# Tuning an antibody Fv against a DUF2452 protein

The target, a DUF2452 domain-containing protein from a SAR202 cluster bacterium: MSGKNIVWKGDTQIDLVKQDSLTVMRHHANEQIKKLQEHADLLTDQAKEIIERVKLAEKIATAEYGFKPVHLKEYYLYKKNKKLVLSLIAPDEWDSPYGKCIAKVRQLGDSTWEKL

The starting Fv: VH: DVQLVESGGGLVQPGGSRKLSCAASGFTFSLFAMHWVRQAPEKGLEWVAYISSGGSRQYYADTVKGRFTISRDNPKNTLFLQMTSLRSEDTAMYYCARAVPGGSILDVVLDVWGAGTTVTVSS VL: DIQLTQSPASLAVSLGQRVTISCRASESLTFLGYRGLQWYQQKPGQPPKLLIYAASNLHSGVPARFSGSGSGTDFSLNIHPVEEDDIAMYFCQQNLGRSYTFGGGTKLEIK

Predicted structure:
């Protein structure tokens, strides 16, 4: 389309057409950027979740337990002062000698851990 | 001129409910995650809740989980905190705060805070 | 949750002196080189204001007399020289996971 048919000097109708086109483009860009920001929030949450899982793995690695964990079975991590103990016994099933239950955990198929 | 203005505080009896609002201006509200943080009289700061920029994800401090609900109305540039089953421990100045990236995907900081609104839970 | 312990709880210094505020975390705040520790200033009757993020980065508009340092579980905020405008509460805050926590605060006064 030639510029003379779309843009002619002093015509407010042509200025309105240009403003409408810019308004539509800005609206589309804004909607796309909002969608990308929601994905960026998800990526941040996933990165923080990875950090939380690593810290859990470190705690379990230093915990005392005399058994080999079974995949997908639930366990309870207890803490008293600086000592950590992993147990099959839930906090409502006993008066724990190992302090407060700080996490309910499950070993995944790749032998990593998740907090329930 | 980025600004956050909280409202909706006041005196509430224990077990009562209150909905706080935070009006945002001077920035594109829907591009930012938001937080609520509270401060009891003469005490420190306690993080309360988070909501993602589109509102699809929310996280809460253990002390308020199940009782408080964070939400947002992006077309109206407004953040909310619905509080229920209020306790005397909930008495505080409540701030809303904007989350921004600092320098990495992990580095999310609270760069702009409102002036706060006070909730007093008293029998 | 990761607990943050600040010290001292309060202090008073003369103008022009150096102030060091300590923040100790119950768990490491360092992960892959990222240090998830912020410092906030809260003047009387005002909301908190971000000073330092990621342990040592100055937020825009913050005077160079503020600095942060530390890693692992031990972090410090340094103010030198102290000016009258620095009368405030100072809080550390961690953002390493999804559950944020703050230190108990340090009150700075001028003698």
């Amino acid at each position: 389309m030639s510029g003379k048919n779309i843009v002619w000097k002093g015509d407010t109708q042509i200025d309105l057409v240009k403003q409408d086109s810019l308004t539509v483009m800005r609206h589309h860009a804004n909607e796309q950027i909002k969608k990308l920001q929601e994905h960026a929030d998800l990526l941040t949450d996933q990165a923080k979740e990875i950090i939380e899982r690593v810290k859990l793995a470190e705690k379990i690695a230093t915990a005392e337990y005399g058994f080999k964990p079974v995949h997908l079975k639930e366990y309870y991590l207890y803490k008293k002062n600086k000592k950590l103990v992993l147990s099959l016994i839930a906090p409502d099933e006993w008066d724990s000698p190992y302090g407060k239950c700080i996490a309910k955990v499950r070993q995944l198929g790749d032998s990593t851990w998740e907090k329930l | 001129d980025v600004q956050l203005v909280e409202s909706g505080g006041g005196l509430v009896q224990p077990g009562g409910s209150r909905k706080l609002s935070c009006a945002a201006s001077g920035f594109t509200f829907s591009l930012f995650a938001m937080h609520w943080v509270r401060q009891a009289p003469e005490k420190g700061l306690e993080w309360v809740a988070y909501i993602s920029s589109g509102g699809s994800r929310q996280y809460y401090a253990d002390t308020v989980k199940g009782r408080f609900t964070i939400s947002r109305d992006n077309p109206k540039n407004t953040l909310f905190l619905q509080m229920t089953s209020l306790r005397s421990e909930d008495t505080a100045m409540y701030y809303c705060a904007r989350a921004v990236p600092g320098g990495s995907i992990l580095d999310v900081v609270l760069d702009v805070w409102g002036a706060g609104t006070t909730v007093t839970v008293s029998s | 949750d990761i607990q943050l312990t600040q010290s001292p709880a309060s202090l008073a210094v003369s103008l022009g002196q150096r102030v060091t505020i300590s923040c100790r975390a119950s768990e490491s705040l360092t992960f892959l080189g990222y240090r998830g520790l912020q410092w906030y200033q809260q003047k009387p009757g005002q909301p908190p204001k971000l000073l330092i993020y990621a342990a040592s980065n100055l937020h825009s508009g913050v005077p160079a007399r503020f600095s942060g340092s530390g890693s692992g579980t031990d972090f410090s905020l340094n103010i030198h020289p102290v000016e009258e405008d620095d009368i405030a509460m100072y809080f550390c805050q961690q953002n390493l996971g999804r559950s944020y926590t703050f230190g108990g605060g340090t009150k700075l006064e001028i003698k």

The site was a helical stretch of the target. The heavy chain covered acidic E38, D41 and D45 and reached a nonpolar patch at A47 and I51, while the light chain met K48, I51, E52, K55 and K59. Numbering is sequential along each chain; antibody residues are labelled heavy or light, and unlabelled ones are the target's. All structures and outcomes were model predictions, so experiments might show something different.

## 1. Heavy L106→I / light L96→R / light Y100→D

Heavy L106, in CDR-H3, packed against A47, K48 and I51. In CDR-L3, light L96 lay on I51 and K55, and light Y100 grazed K48. The calculation strongly disfavored the variant and could not place it reliably. Disturbing both leucines around I51 may have been costly, though no mutation was tested alone.

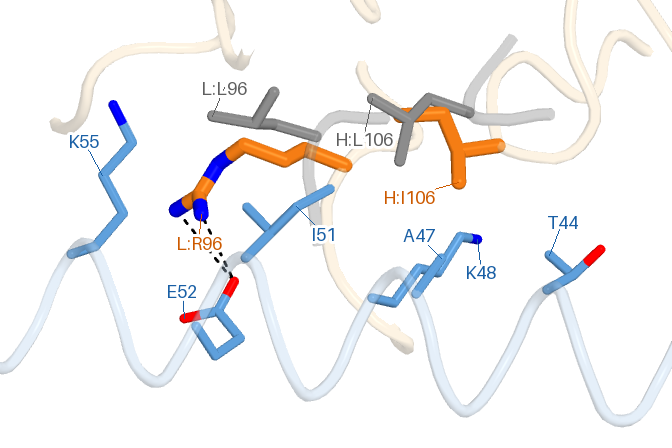
Heavy L106→I and light L96→R near K48, I51 and K55, with old side chains gray, new ones orange and target residues blue. These views use one predicted model apiece and draw its polar contacts as dashes; the text goes by what most predictions agree on, which may be fewer bonds.

## 2. Light L96→I / light G97→A / light Y100→G

Besides light L96 and Y100, this step changed light G97, which brushed K48 and E52. It came out behind in the prediction, again without a dependable pose. Branching near the backbone and the loss of an aromatic ring could have reshaped CDR-L3.

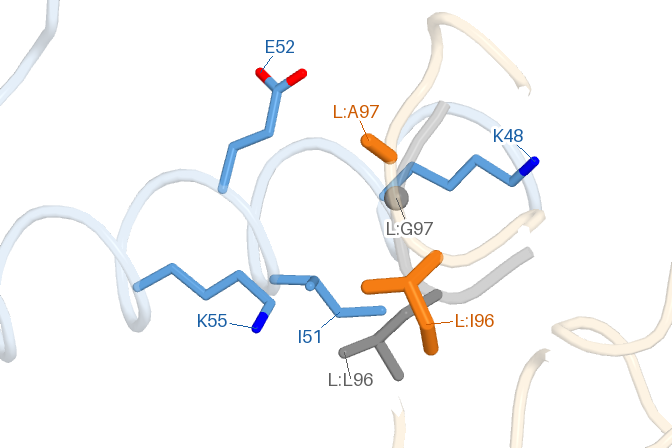
Light L96→I and G97→A beside K48, I51, E52 and K55.

## 3. Heavy A33→Q

Heavy A33, in CDR-H1, only just reached D41. Glutamine was favored by the calculation and entered the current lead. It hardly touched D41 either, but heavy Y50 took over from heavy Y59 in hydrogen bonding to D45, and light R98 packed against E52. The benefit was probably indirect.

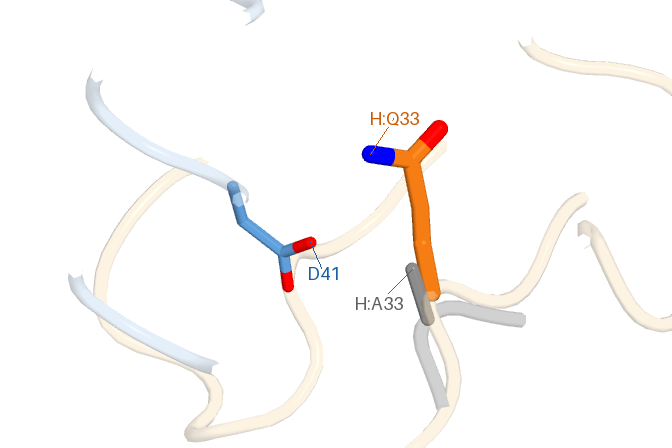
Heavy A33→Q next to D41.

## 4. Heavy S30→G / heavy G54→P / heavy L106→K

Heavy S30 rested on K34, the heavy G54 backbone hydrogen bonded to E38, and heavy L106 covered the nonpolar patch. The variant fell far behind in the prediction, with no trustworthy pose. Proline lacks a backbone NH to donate, and lysine would bring positive charge beside K48; either could have hurt.

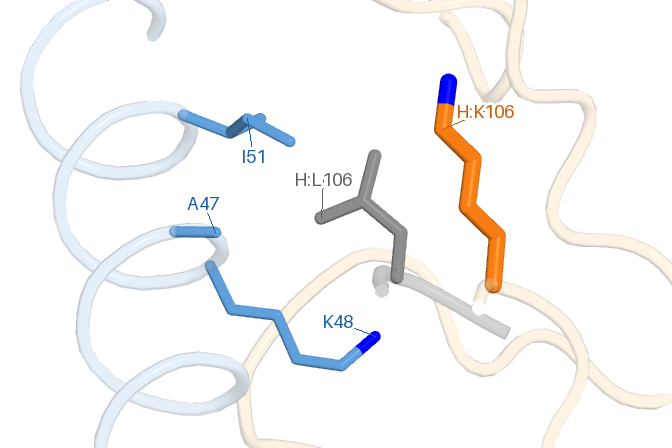
Heavy L106→K near A47, K48 and I51, with the variant laid onto the earlier design's pose.

## 5. Light G97→T

Light G97 had only glancing contact with K48 and E52. Threonine came out ahead in the prediction and was carried forward. It packed on E52 as light R98 gave up that packing, suggesting that a modest side chain fitted where glycine had left room.

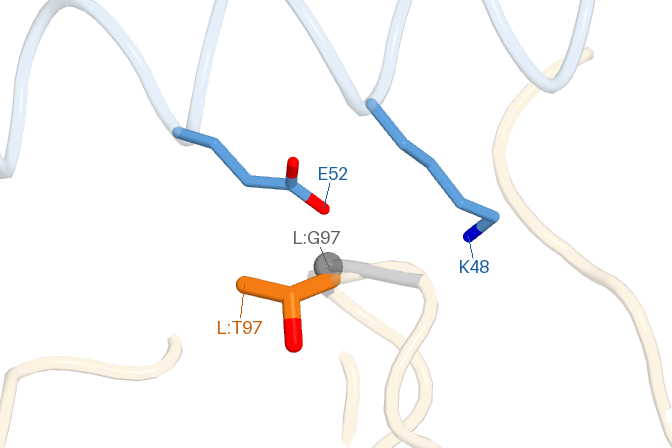
Light G97→T beside K48 and E52.

## 6. Heavy Y59→W

Heavy Y59, in CDR-H2, by now had no consistent contact with the target. The calculation was indifferent to tryptophan, and the current lead stood. The larger ring found no partner either.

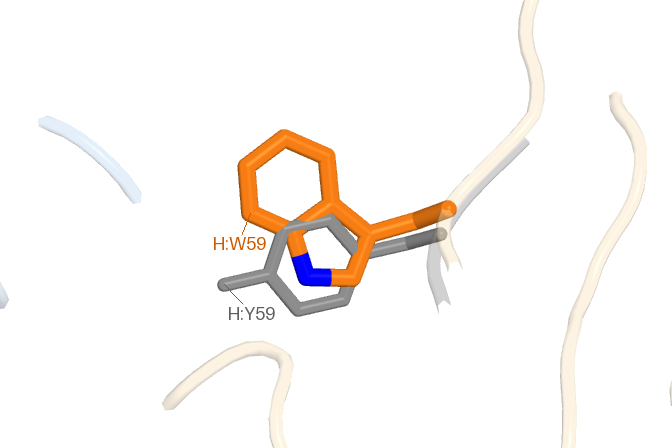
Heavy Y59→W, with no target residue close enough to draw.

## 7. Heavy S52→G

Heavy S52, also in CDR-H2, hydrogen bonded to E38 and packed on D41. Glycine came out level in the prediction and was not kept. It scarcely reached D41, and heavy S53 and G54 also lost their bonds to E38, so that part of the network appeared dispensable.

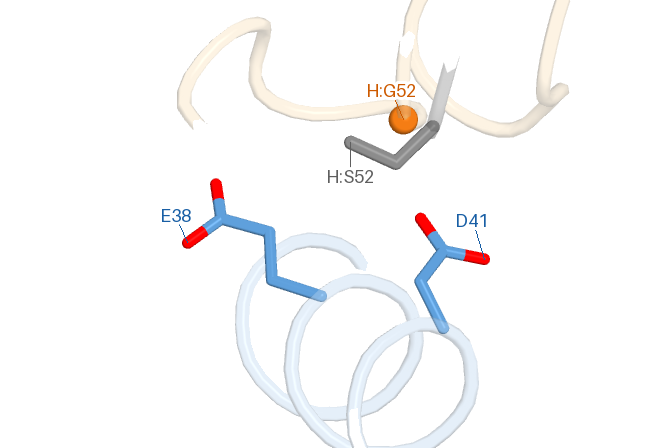
Heavy S52→G near E38 and D41.

## 8. Light T97→R

Light T97 sat against E52. Arginine was heavily disfavored by the calculation. It formed a salt bridge with E52 and packed on I51 and K55, but heavy L106 lost its packing on K48, light R98 its packing on D45, and heavy S56 its backbone bond to E38. The long side chain may have shifted the Fv at a cost the salt bridge could not repay.

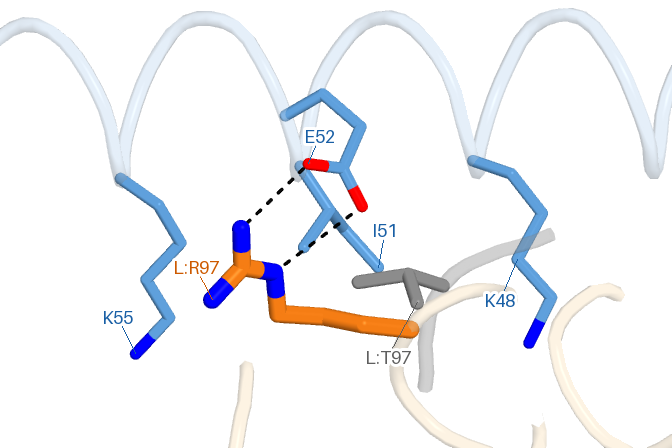
Light T97→R among K48, I51, E52 and K55.

## 9. Heavy S52→R

The serine against E38 and D41 was replaced again. The prediction showed no real change, so serine stayed. Arginine lay along E38, D41 and L42 and formed a salt bridge with D45, while heavy R57 lost its hold on L42 and D45. One arginine had apparently just displaced another.

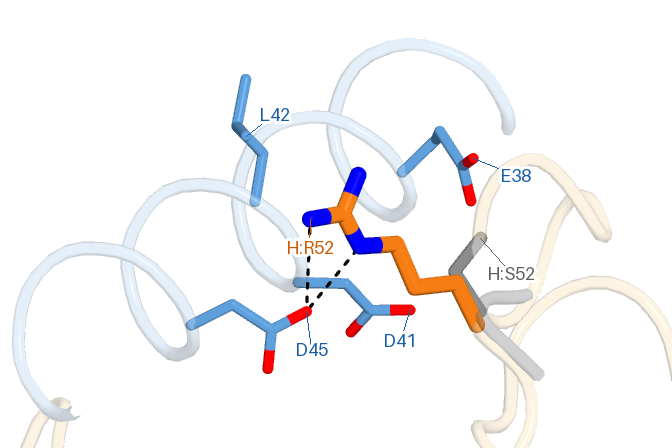
Heavy S52→R along E38, D41, L42 and D45.

## 10. Heavy S56→N

Heavy S56 bonded to E38 through both backbone and side chain. Asparagine was neutral in the calculation and was not adopted. It kept the backbone bond and packed on E38, while heavy S53 let go of that glutamate. The exact bonding pattern there again seemed unimportant.

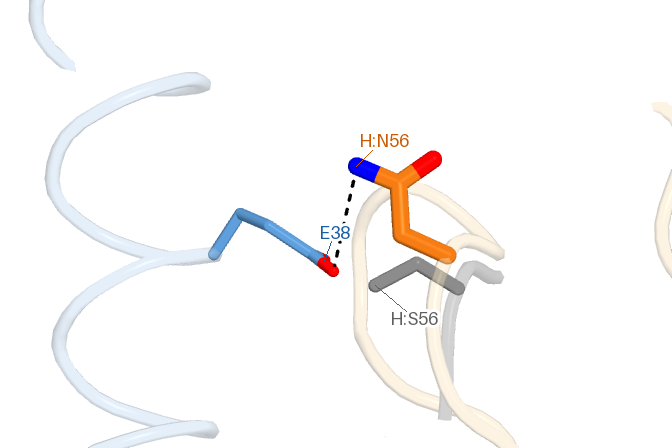
Heavy S56→N against E38.

## 11. Heavy S52→I / heavy P101→R / heavy S104→N

Heavy S52 touched E38 and D41, whereas heavy P101 and S104, in CDR-H3, had no lasting target contact. The calculation favored the combination, which became the current lead.

Heavy I52 packed across E38, D41 and L42. Heavy R101 lay on A40, formed a salt bridge with D41 and hydrogen bonded to T44, while heavy N104 stayed unengaged. Light Y100 gained a hydrogen bond to K48, and heavy S53 and G54 lost theirs to E38. Broader packing and complementary charge plausibly helped, but the credit could not be divided.

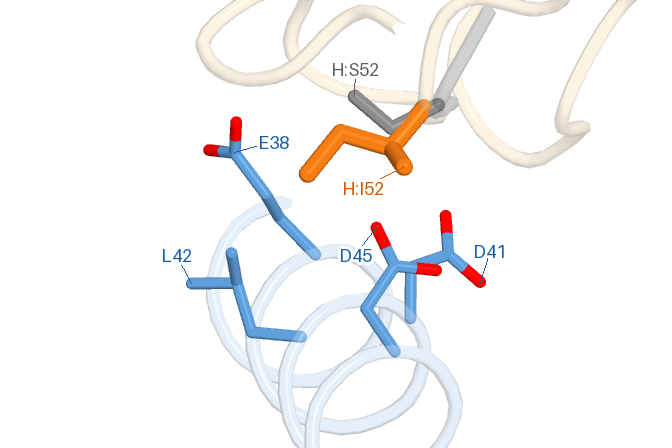
Heavy S52→I near E38, D41, L42 and D45.

## 12. Heavy Y50→I / light L96→F / light Y100→F

Heavy Y50 packed on and hydrogen bonded to D45, light L96 rested on I51, and light Y100 bonded to K48. This variant came out far behind in the prediction. Heavy I50 lost contact, light F100 merely skimmed K48, and light F96 lay on I51 and K55. Removing the tyrosine hydroxyls may have left charged groups poorly paired, though the bulkier light F96 could also have contributed.

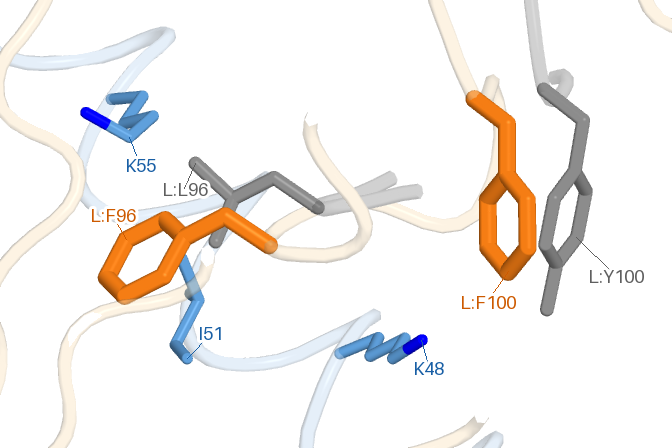
Light L96→F and Y100→F near K48, I51 and K55.

## 13. Heavy R101→H

Heavy R101 engaged A40, D41 and T44. Histidine made no clear difference to the calculation, and arginine remained. The ring only brushed D41 and T44, and light Y100 lost its bond to K48. That argued against the D41 salt bridge alone explaining step 11.

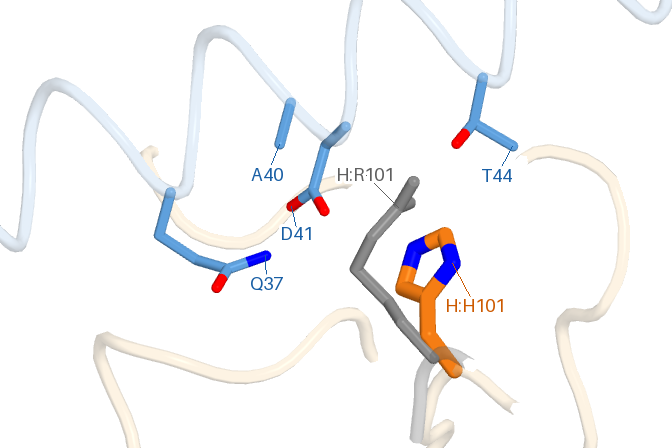
Heavy R101→H near Q37, A40, D41 and T44.

## 14. Heavy R57→Y

Heavy R57, in CDR-H2, packed on L42. Tyrosine drew even in the prediction and was not retained. It covered L42 and hydrogen bonded to D45, and light R98 gained a salt bridge there, but heavy Y50 lost its packing on D45 and light Y100 its bond to K48. Gains and losses may have cancelled.

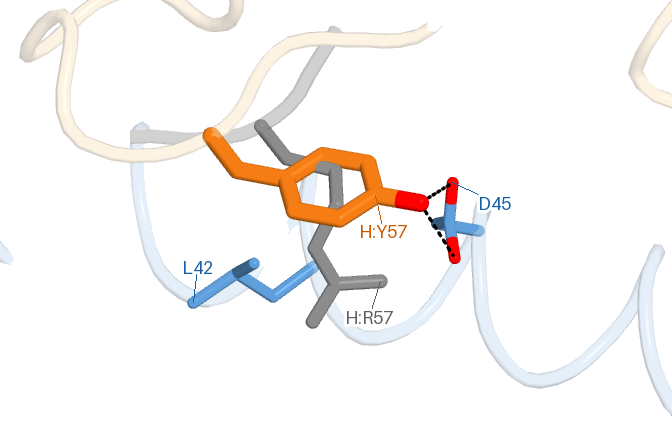
Heavy R57→Y beside L42 and D45.

## 15. Heavy I52→Y / heavy R101→W / light E27→Q

Heavy I52 spanned E38, D41 and L42, heavy R101 paired with D41, and light E27, in CDR-L1, formed salt bridges with K55 and K59. The calculation disfavored the set.

Heavy Y52 added a hydrogen bond to D45 and heavy W101 kept one to T44, but light Q27 hardly reached K55, and heavy L106 slipped off K48. Since heavy R101 had been replaceable, the lost lysine pairing or crowding by the rings seemed likelier causes than the missing D41 salt bridge.

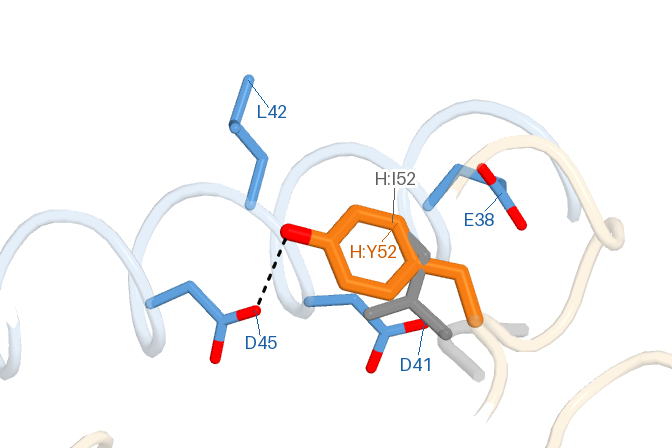
Heavy I52→Y along E38, D41, L42 and D45.

## 16. Heavy L31→M / heavy R57→K / heavy Y59→D

Heavy L31, in CDR-H1, packed on K34 and Q37, heavy R57 lay on L42, and heavy Y59 grazed E52. The prediction was essentially unchanged, as was the current lead. Heavy M31 extended to I33, heavy K57 formed a salt bridge with D45, and heavy D59 had no stable contact. Light Y100 traded its K48 bond for packing, so the step looked like another exchange of comparable interactions.

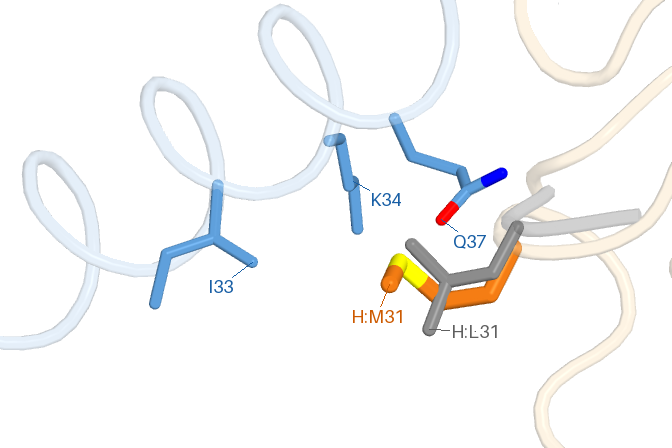
Heavy L31→M beside I33, K34 and Q37.

## What the predictions favor

The best design came from step 11 and carried heavy A33→Q / S52→I / P101→R / S104→N with light G97→T. It came out far ahead of the start in the prediction, with moderate confidence in its interface.

Its sequence: VH: DVQLVESGGGLVQPGGSRKLSCAASGFTFSLFQMHWVRQAPEKGLEWVAYIISGGSRQYYADTVKGRFTISRDNPKNTLFLQMTSLRSEDTAMYYCARAVRGGNILDVVLDVWGAGTTVTVSS VL: DIQLTQSPASLAVSLGQRVTISCRASESLTFLGYRGLQWYQQKPGQPPKLLIYAASNLHSGVPARFSGSGSGTDFSLNIHPVEEDDIAMYFCQQNLTRSYTFGGGTKLEIK

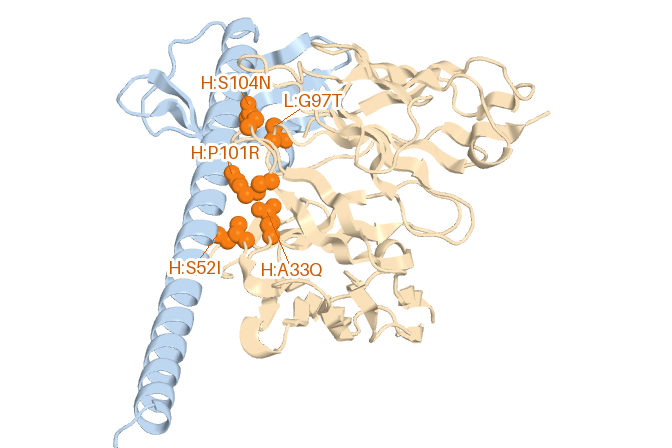
The whole final complex, with the target pale blue, the binder pale orange and side chains that differ from the start as orange spheres.

The predictions favor an aliphatic center, with heavy I105 over L43, T44 and A47, and heavy L106 and light L96 on I51. Every variant that changed either leucine fell behind, although always with other mutations present. Around that center, the favored design matched charged target residues with polar partners: heavy Y50 at D45, light R98 at E52, and light E27 at K55 and K59.

The calculation preferred glutamine to alanine at heavy 33, and threonine to glycine or arginine at light 97. Heavy I52 and R101 helped as part of a group, while heavy 52, 56, 57, 59 and 101 each tolerated substitution. The predictions argue against a long, positively charged side chain at light 97, against combinations that disturb the central leucines or strip several polar partners, and against assuming that an extra salt bridge is a gain.